Target, a bacterial DUF427 domain-containing protein: MPQSPTAQVSIRHYHGTVTVRFIDAVLASTSHALSVRDDSTREEQVFIPFGDIYFEFLERSVSAEACPVKGEATLWTVRAMGRSVPDTMRSYGQNEASGPLREYGLFDPRKVSVELTPADAPAT

Starting binder, a nanobody (VHH): DVQLVESGGGLVQAGGSLRVSCAASGRTSSYPVMGWFRQAPGKEREFVAAILWNVDSTYYADSVKGRFTISRDSAKNTVYLQMNSLKPEDTAVYYCAAARNLRRFIDQSIDEIDYWGQGTQVTVSS

Backbone model:
Amino acid sequence: MPQSPTAQVSIRHYHGTVTVRFIDAVLASTSHALSVRDDSTREEQVFIPFGDIYFEFLERSVSAEACPVKGEATLWTVRAMGRSVPDTMRSYGQNEASGPLREYGLFDPRKVSVELTPADAPAT
Amino acid sequence: DVQLVESGGGLVQAGGSLRVSCAASGRTSSYPVMGWFRQAPGKEREFVAAILWNVDSTYYADSVKGRFTISRDSAKNTVYLQMNSLKPEDTAVYYCAAARNLRRFIDQSIDEIDYWGQGTQVTVSS
């Protein structure tokens, strides 16, 4: 009998710069991102702190997405370069149960460019 | 362009309360972070509180947590700072500020703040 998977996630600081772009618009740029890894699937996602997001390019959706594990997520539409791309970022900033991901945003890399630039090796 | 106009400053006794307001006009949609800095005589301008319009998330300096509340009225494009349990060390000129991201408030990157109001004096007497 298959058992319900128990999600195991590792959360660590991402050491490097994360830049999010839509066409020529920079939506976010941070050296304070979190890397969240699902240990069962080995999927890794970078979460960007609200402080490093340019919210002038984001419009809050009127609908919300329920998540049994993380609680309610707010969905965001990217509006930039004369275009509108719905459901492009998720945030959990109003859900205290999310803990370490509170007030972080997760961009969909299929809809926007998410560039990871690892920190250089220590200077010699 | 954005214009910020503060109001509501004044003289208040220690332990009292005061509410200051900042009305924003112009193209405010490009500057979703608004908040307050303050500057006491002889000191650097310091961060007090900020609100991110789209999320209504609020952020506070440690020195004011639990005593000050920032809020907004989106219909009026106005941000409020409710200051309770005021102390003489809260005496300062309170400046409204607007910026493109919150980091500029938290890191007190004063030179990177996009717009400032002219300030409103708050004086807390012993």
């Amino acid at each position: 009998m298959p058992q319900s998977p128990t999600a195991q996630v590792s959360i660590r600081h991402y050491h490097g710069t994360v830049t999010v772009r839509f066409i020529d618009a920079v939506l976010a740029s941070t050296s304070h991102a979190l890397s969240v890894r699902d240990d069962s699937t080995r999927e890794e996602q970078v979460f960007i702190p609200f402080g490093d997001i340019y919210f002038e390019f984001l419009e809050r959706s009127v609908s919300a997405e329920a998540c049994p594990v993380k609680g309610e997520a707010t969905l965001w539409t990217v509006r930039a370069m004369g275009r509108s791309v719905p459901d492009t970022m998720r945030s959990y900033g109003q859900n205290e149960a999310s803990g370490p991901l509170r007030e972080y945003g997760l961009f969909d890399p299929r809809k926007v460019s998410v560039e990871l630039t690892p920190a250089d090796a220590p200077a010699t | 362009d954005v214009q910020l106009v503060e109001s509501g400053g004044g003289l208040v006794q220690a332990g009292g309360s005061l509410r200051v307001s900042c009305a924003a006009s112009g193209r405010t949609s490009s500057y979703p972070v608004m908040g307050w800095f303050r500057q006491a005589p002889g000191k650097e301008r310091e961060f007090v509180a900020a609100i991110l319009w789209n999320v209504d998330s609020t952020y506070y300096a440690d020195s004011v947590k639990g005593r000050f509340t920032i809020s907004r009225d989106s219909a009026k494009n106005t941000v409020y700072l409710q200051m309770n349990s005021l102390k003489p060390e809260d005496t300062a000129v309170y400046y409204c500020a607007a910026a493109r991201n919150l980091r500029r408030f938290i890191d007190q990157s004063i030179d990177e703040i996009d717009y400032w109001g002219q300030g409103t004096q708050v004086t807390v007497s012993s």

Residues are numbered sequentially along each chain, not by an antibody scheme. The site centres on the target stretch from Phe50 to Glu56, which runs from a loop into a helix, with His32, Trp76 and Glu103 nearby. It offers aromatic surfaces, exposed backbone and acidic side chains, and the nanobody meets it with all three CDRs.

All structures and binding outcomes here come from computational prediction, not measurement. Each candidate is compared with the reference, the best design so far, which is initially the starting binder.

## Candidate 1: Asn54Asp

Predicted binding strength for the Asn54Asp variant is far lower than for the reference. In CDR2, Asn54 rests against the target's Phe55 and Trp76, whereas the aspartate variant has no reliable bound pose. The two side chains are similar in size, so the likely problem is exchanging a neutral amide for a charge beside aromatic rings.

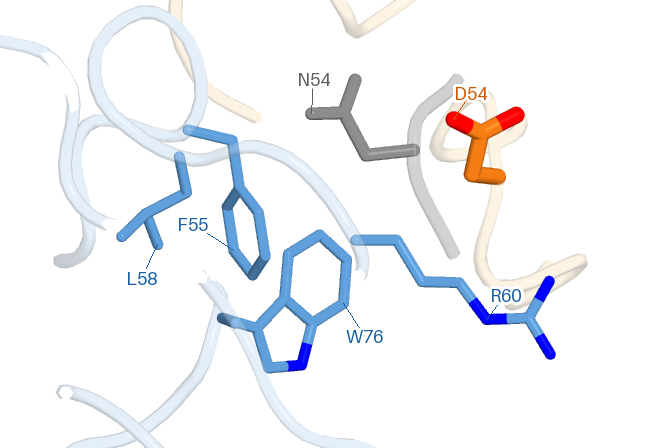
Asn54Asp near target Phe55, Leu58, Arg60 and Trp76, with the old side chain in gray, the new one in orange and target residues in blue. Each close-up shows one of several predicted models, with close polar atoms joined by dashes; the text counts only contacts that most of the models share.

## Candidate 2: Asn54Tyr

As far as predicted binding goes, Asn54Tyr is strongly detrimental. A ring could in principle stack with target Phe55 and Trp76, but no dependable complex emerges. Together with the aspartate result, this suggests that the position needs a side chain that is both compact and neutral.

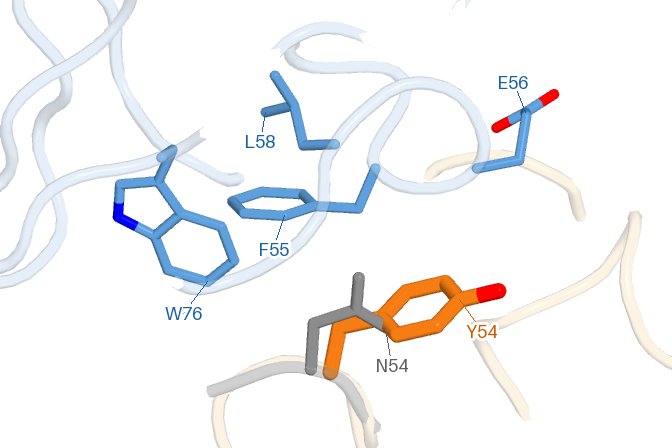
Asn54Tyr near target Phe55, Glu56, Leu58 and Trp76.

## Candidate 3: Arg103His

If the binder undergoes Arg103His, its complex with the target is expected to form much less readily. Arg103 in CDR3 lies against target His32, makes a backbone-to-backbone hydrogen bond with Gly51 and forms a salt bridge with Asp52. With histidine the pose becomes uncertain, probably because a shorter, mostly neutral side chain cannot maintain the salt bridge.

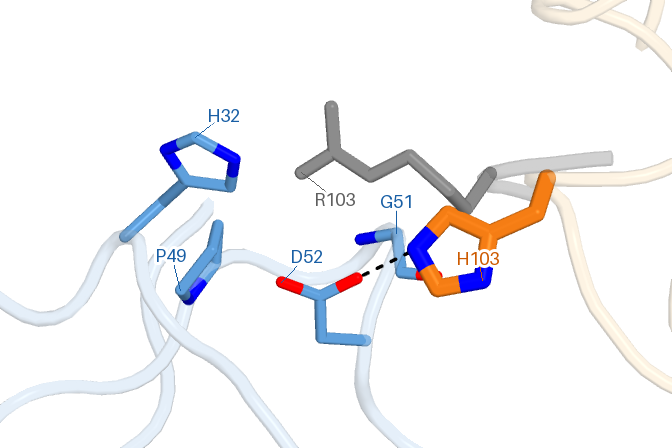
Arg103His near target His32, Pro49, Gly51 and Asp52.

## Candidate 4: Arg100Lys

The Arg100Lys variant is predicted to bind more strongly than the reference. Like the arginine it replaces in CDR3, lysine lies against target Tyr54 and forms a salt bridge with Glu56. Both offer a hydrocarbon stem for the ring and a positive tip for the carboxylate, so the contacts do not explain the gain. Arg100Lys is carried forward.

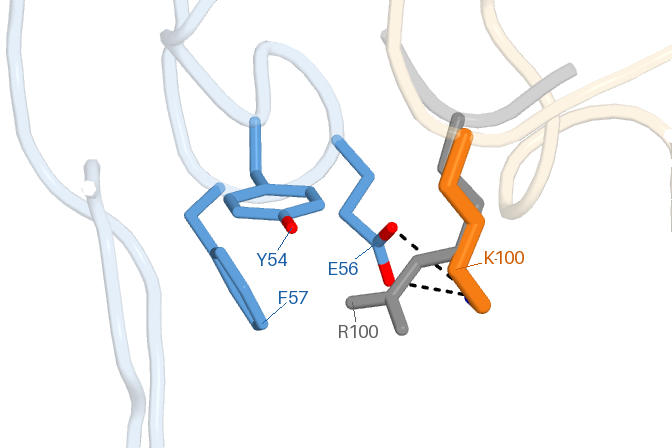
Arg100Lys near target Tyr54, Glu56 and Phe57.

## Candidate 5: Tyr59His

Bearing Tyr59His, the binder is modelled as binding more strongly. Tyr59 in CDR2 both packs against target Glu103 and hydrogen-bonds to it, while histidine keeps only the hydrogen bond. Elsewhere, binder Arg103 gains packing against target Asp52, and binder Asn54 loses a hydrogen bond to the backbone of target Phe55. The smaller ring may let the interface settle differently, though no single contact clearly accounts for the gain. The mutation joins the reference.

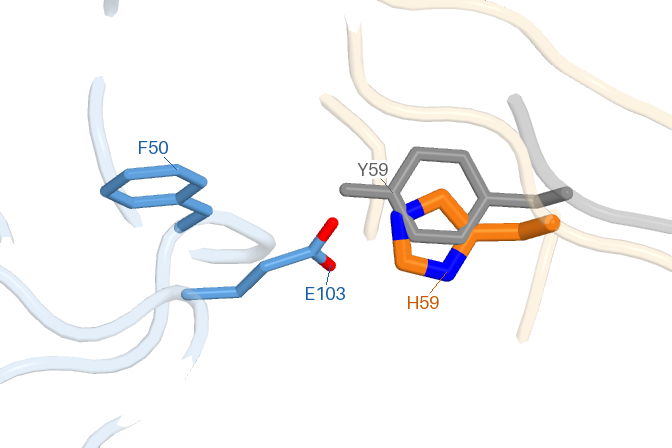
Tyr59His near target Phe50 and Glu103.

## Candidate 6: Pro32Glu

Computed binding strength for Pro32Glu falls far below that of the reference. Pro32 in CDR1 sits against target Phe55, and the glutamate variant cannot be placed with confidence. The mutation removes a rigid nonpolar ring and introduces a negative charge near target Glu56, and either change could contribute.

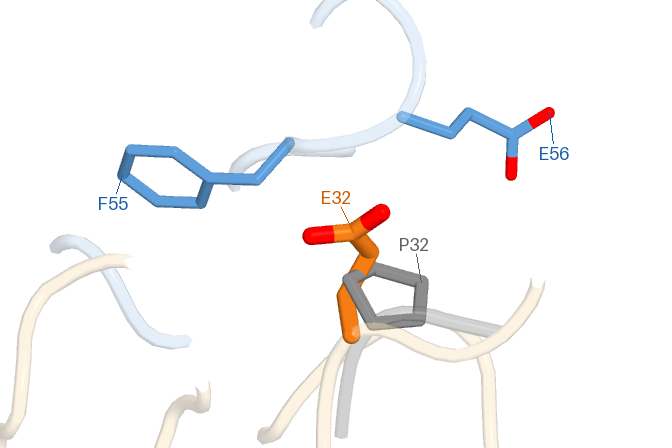
Pro32Glu near target Phe55 and Glu56.

## Candidate 7: Pro32Ala

For predicted binding, Pro32Ala is highly detrimental. The proline's contact with target Phe55 again gives way to an uncertain pose. Alanine is small and neutral, so charge cannot be the whole explanation at this position. Proline's ring, or its restraint on the backbone, seems to matter in itself.

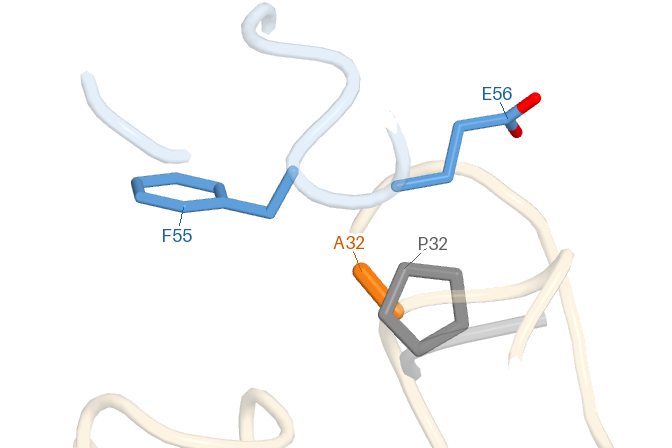
Pro32Ala near target Phe55 and Glu56.

## Candidate 8: Trp53Phe

With Trp53Phe, the complex is expected to form more readily. Neither aromatic side chain makes a persistent contact with the target, so any benefit is presumably indirect. The smaller ring may help position its CDR2 neighbours, Leu52 and Asn54, which do touch the target. The reference now includes Phe53.

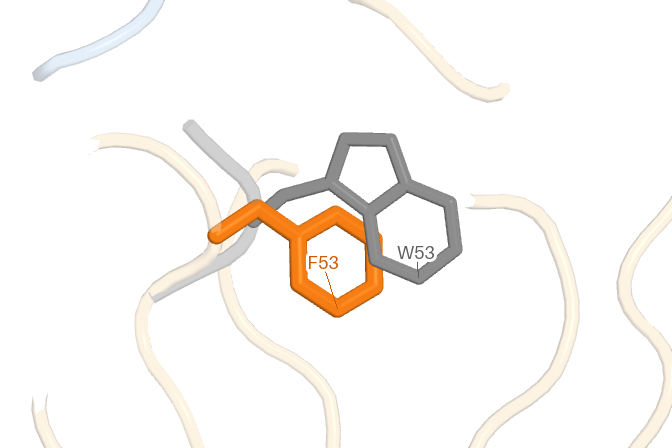
Trp53Phe, with no target residue close enough to be drawn.

## Candidate 9: Lys100Asp

The Lys100Asp variant binds far less strongly than the reference in the prediction. Lys100 packs against target Tyr54 and Glu56 and pairs with the latter's charge, while aspartate yields no trustworthy pose. A short acidic side chain would be expected to lose much of that packing and turn attraction into repulsion.

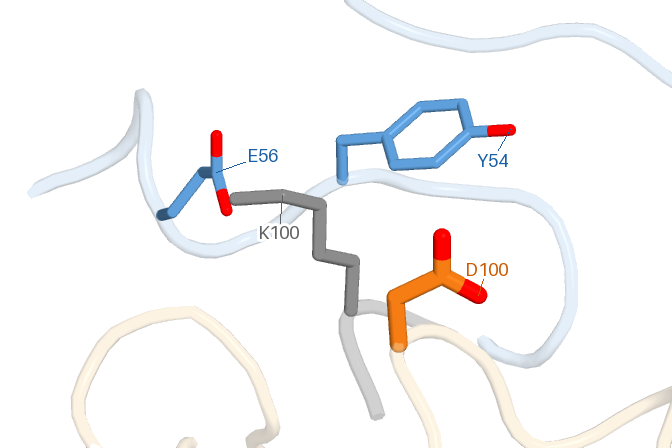
Lys100Asp near target Tyr54 and Glu56.

## Candidate 10: Pro32Val

Carrying Pro32Val, the binder is predicted to hold the target much less strongly. Valine keeps the contact with target Phe55 and even adds one with Glu56, so lost contacts do not explain the drop. Since glutamate, alanine and valine all fare poorly, proline's particular shape or its hold on the CDR1 conformation is the likelier requirement.

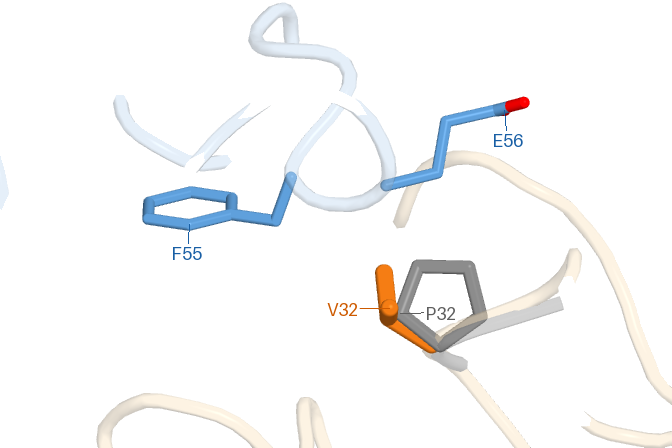
Pro32Val near target Phe55 and Glu56.

## Candidate 11: His59Asn

Predicted binding strength for His59Asn is roughly level with the reference. Histidine hydrogen-bonds to target Glu103, whereas asparagine has no lasting contact with the target. That bond therefore seems dispensable, and the earlier gain here may owe more to removing tyrosine's bulk. The reference keeps His59.

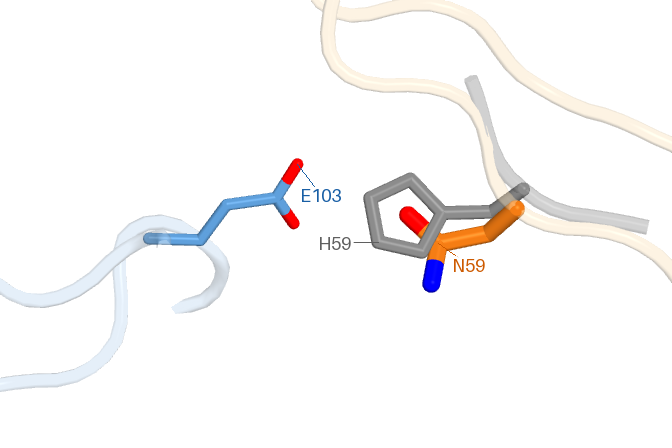
His59Asn near target Glu103.

## Candidate 12: Arg103Tyr

In terms of modelled binding, Arg103Tyr is severely detrimental. Arginine packs against target His32 and Asp52, bonds to the Gly51 backbone and forms the Asp52 salt bridge, but the tyrosine variant has no credible pose. Neither ring tried here substitutes for it, which points to a need for a long, flexible, positive side chain.

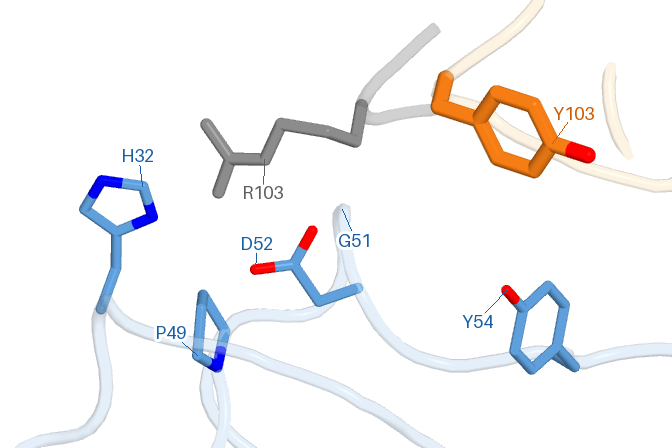
Arg103Tyr near target His32, Pro49, Gly51, Asp52 and Tyr54.

## Candidate 13: Lys100Arg

If the binder undergoes Lys100Arg, the complex is predicted to form about as readily. Arginine reproduces lysine's packing against target Tyr54 and Glu56, along with the salt bridge. Lysine's earlier advantage does not reappear now that His59 and Phe53 are present, so charge and reach seem more important than the choice of base. Lys100 stays.

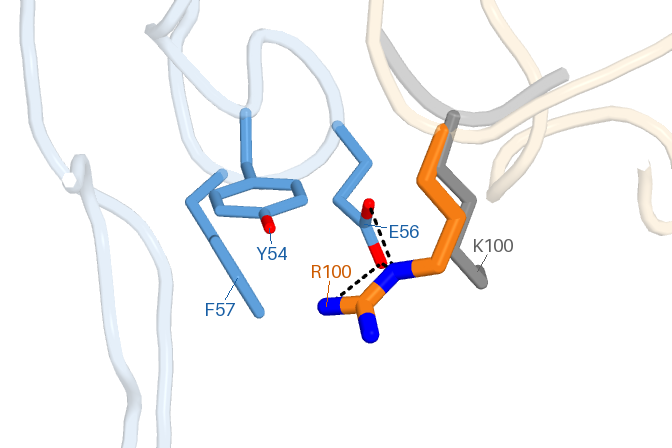
Lys100Arg near target Tyr54, Glu56 and Phe57.

## Candidate 14: Leu52Arg

The Leu52Arg variant is computed to bind much more weakly than the reference. Leu52 in CDR2 nestles against target Phe50 and Phe55, and with arginine the binding pose is unresolved. Although the site has several acids, this spot is hydrophobic and probably cannot accommodate a long charged side chain.

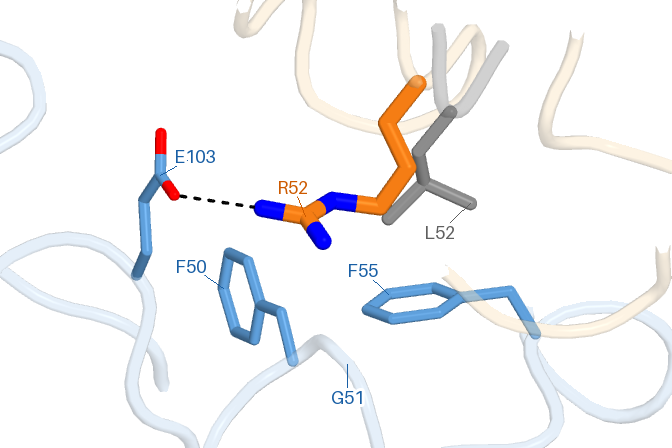
Leu52Arg near target Phe50, Gly51, Phe55 and Glu103.

## Candidate 15: Leu102Asp

Bearing Leu102Asp, the binder is expected to bind far less strongly. Leu102 in CDR3 lies against target Gly51 and shares a backbone-to-backbone hydrogen bond with it. Aspartate could in principle keep that bond, yet no reliable pose is found. Losing nonpolar packing and placing a charge near target Asp52 are plausible causes.

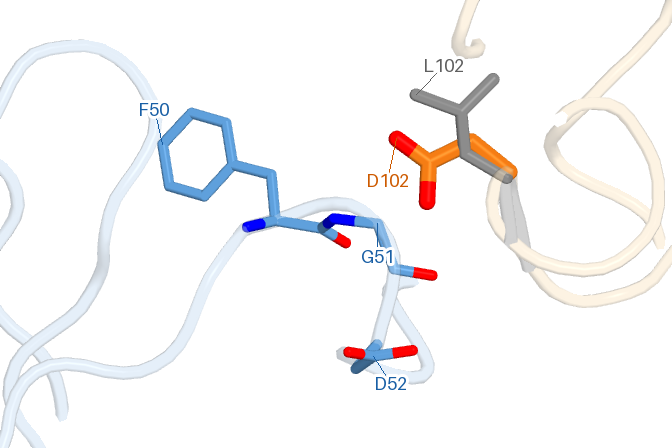
Leu102Asp, laid onto the earlier design's pose, near target Phe50, Gly51 and Asp52.

## Candidate 16: Leu102Pro

Binding strength for Leu102Pro is predicted to be far below that of the reference. Leucine's contacts with target Gly51 again give way to an uncertain complex. Proline is nonpolar, but it lacks a backbone NH and restricts the loop's shape. The two substitutions suggest that this position needs both leucine-like packing and a backbone free to pair with the target.

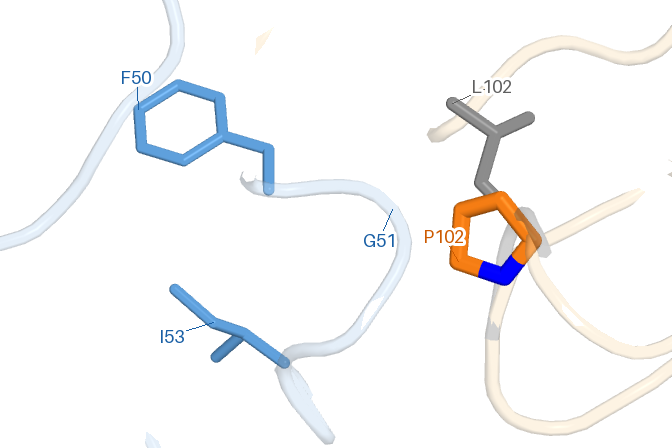
Leu102Pro near target Phe50, Gly51 and Ile53.

## Candidate 17: Ser57Met

As far as predicted binding goes, Ser57Met is beneficial. Serine in CDR2 hydrogen-bonds to target Glu103, while methionine gives up that bond and packs against both Glu103 and Phe50. Its flexible nonpolar chain extends the coverage of the aromatic patch, which seems worth more than the polar contact. The mutation is carried forward.

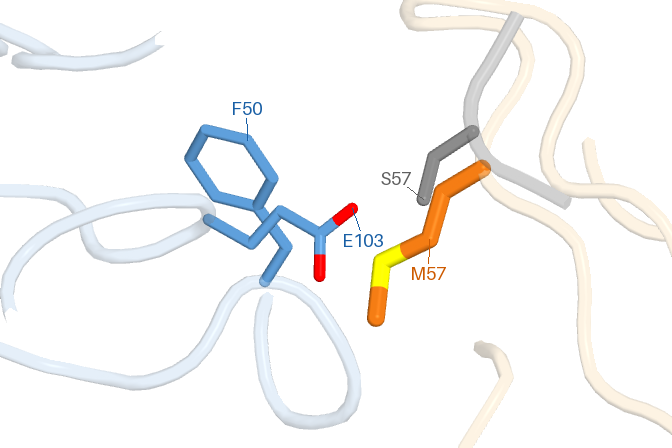
Ser57Met near target Phe50 and Glu103.

## The resulting design

The best design overall is Trp53Phe+Ser57Met+Tyr59His+Arg100Lys. It is predicted to bind far better than the starting nanobody, with a confidently modelled interface.

Its sequence: DVQLVESGGGLVQAGGSLRVSCAASGRTSSYPVMGWFRQAPGKEREFVAAILFNVDMTHYADSVKGRFTISRDSAKNTVYLQMNSLKPEDTAVYYCAAAKNLRRFIDQSIDEIDYWGQGTQVTVSS

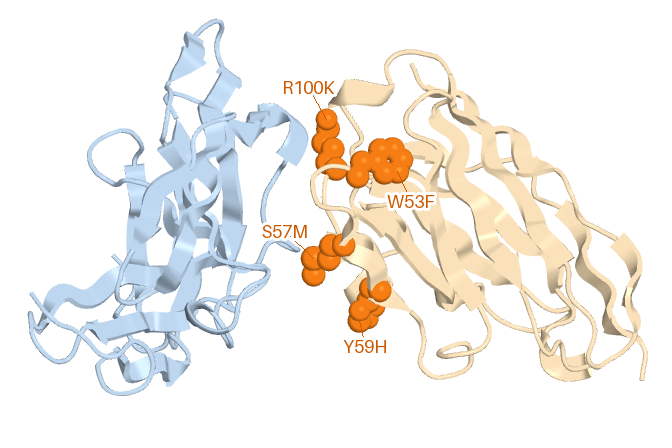
The whole final complex, with the target in pale blue, the binder in pale orange and the side chains that differ from the start as orange spheres.

## What this target wants

The predictions favor close, uncharged packing on the target's Phe50, Phe55 and Trp76. Binder Pro32 and Leu52 cover Phe55, Asn54 meets Phe55 and Trp76, Val55 meets Phe50 and Trp76, and Met57 adds cover on Phe50. Asn54 also makes a hydrogen bond involving backbone with target Arg60. Binder position 32 appears to need proline, 52 a hydrophobic side chain and 54 a compact neutral one.

In CDR3, they favor long positive side chains facing the target's acids: lysine or arginine at binder position 100 for Glu56, and arginine at 103 for Asp52. Between these, binder Asn101 packs against and hydrogen-bonds to target Tyr54, while Leu102 joins Arg103 in backbone pairing with target Gly51.

There is more freedom around target Glu103, where hydrogen bonds from binder positions 57 and 59 seem expendable. Smaller side chains than the originals are favored at binder positions 53 and 59. The changes to avoid are new charges against the aromatic patch, acids at binder positions 100 and 102, bulk at 54, rings at 103, proline at 102 and replacement of Pro32.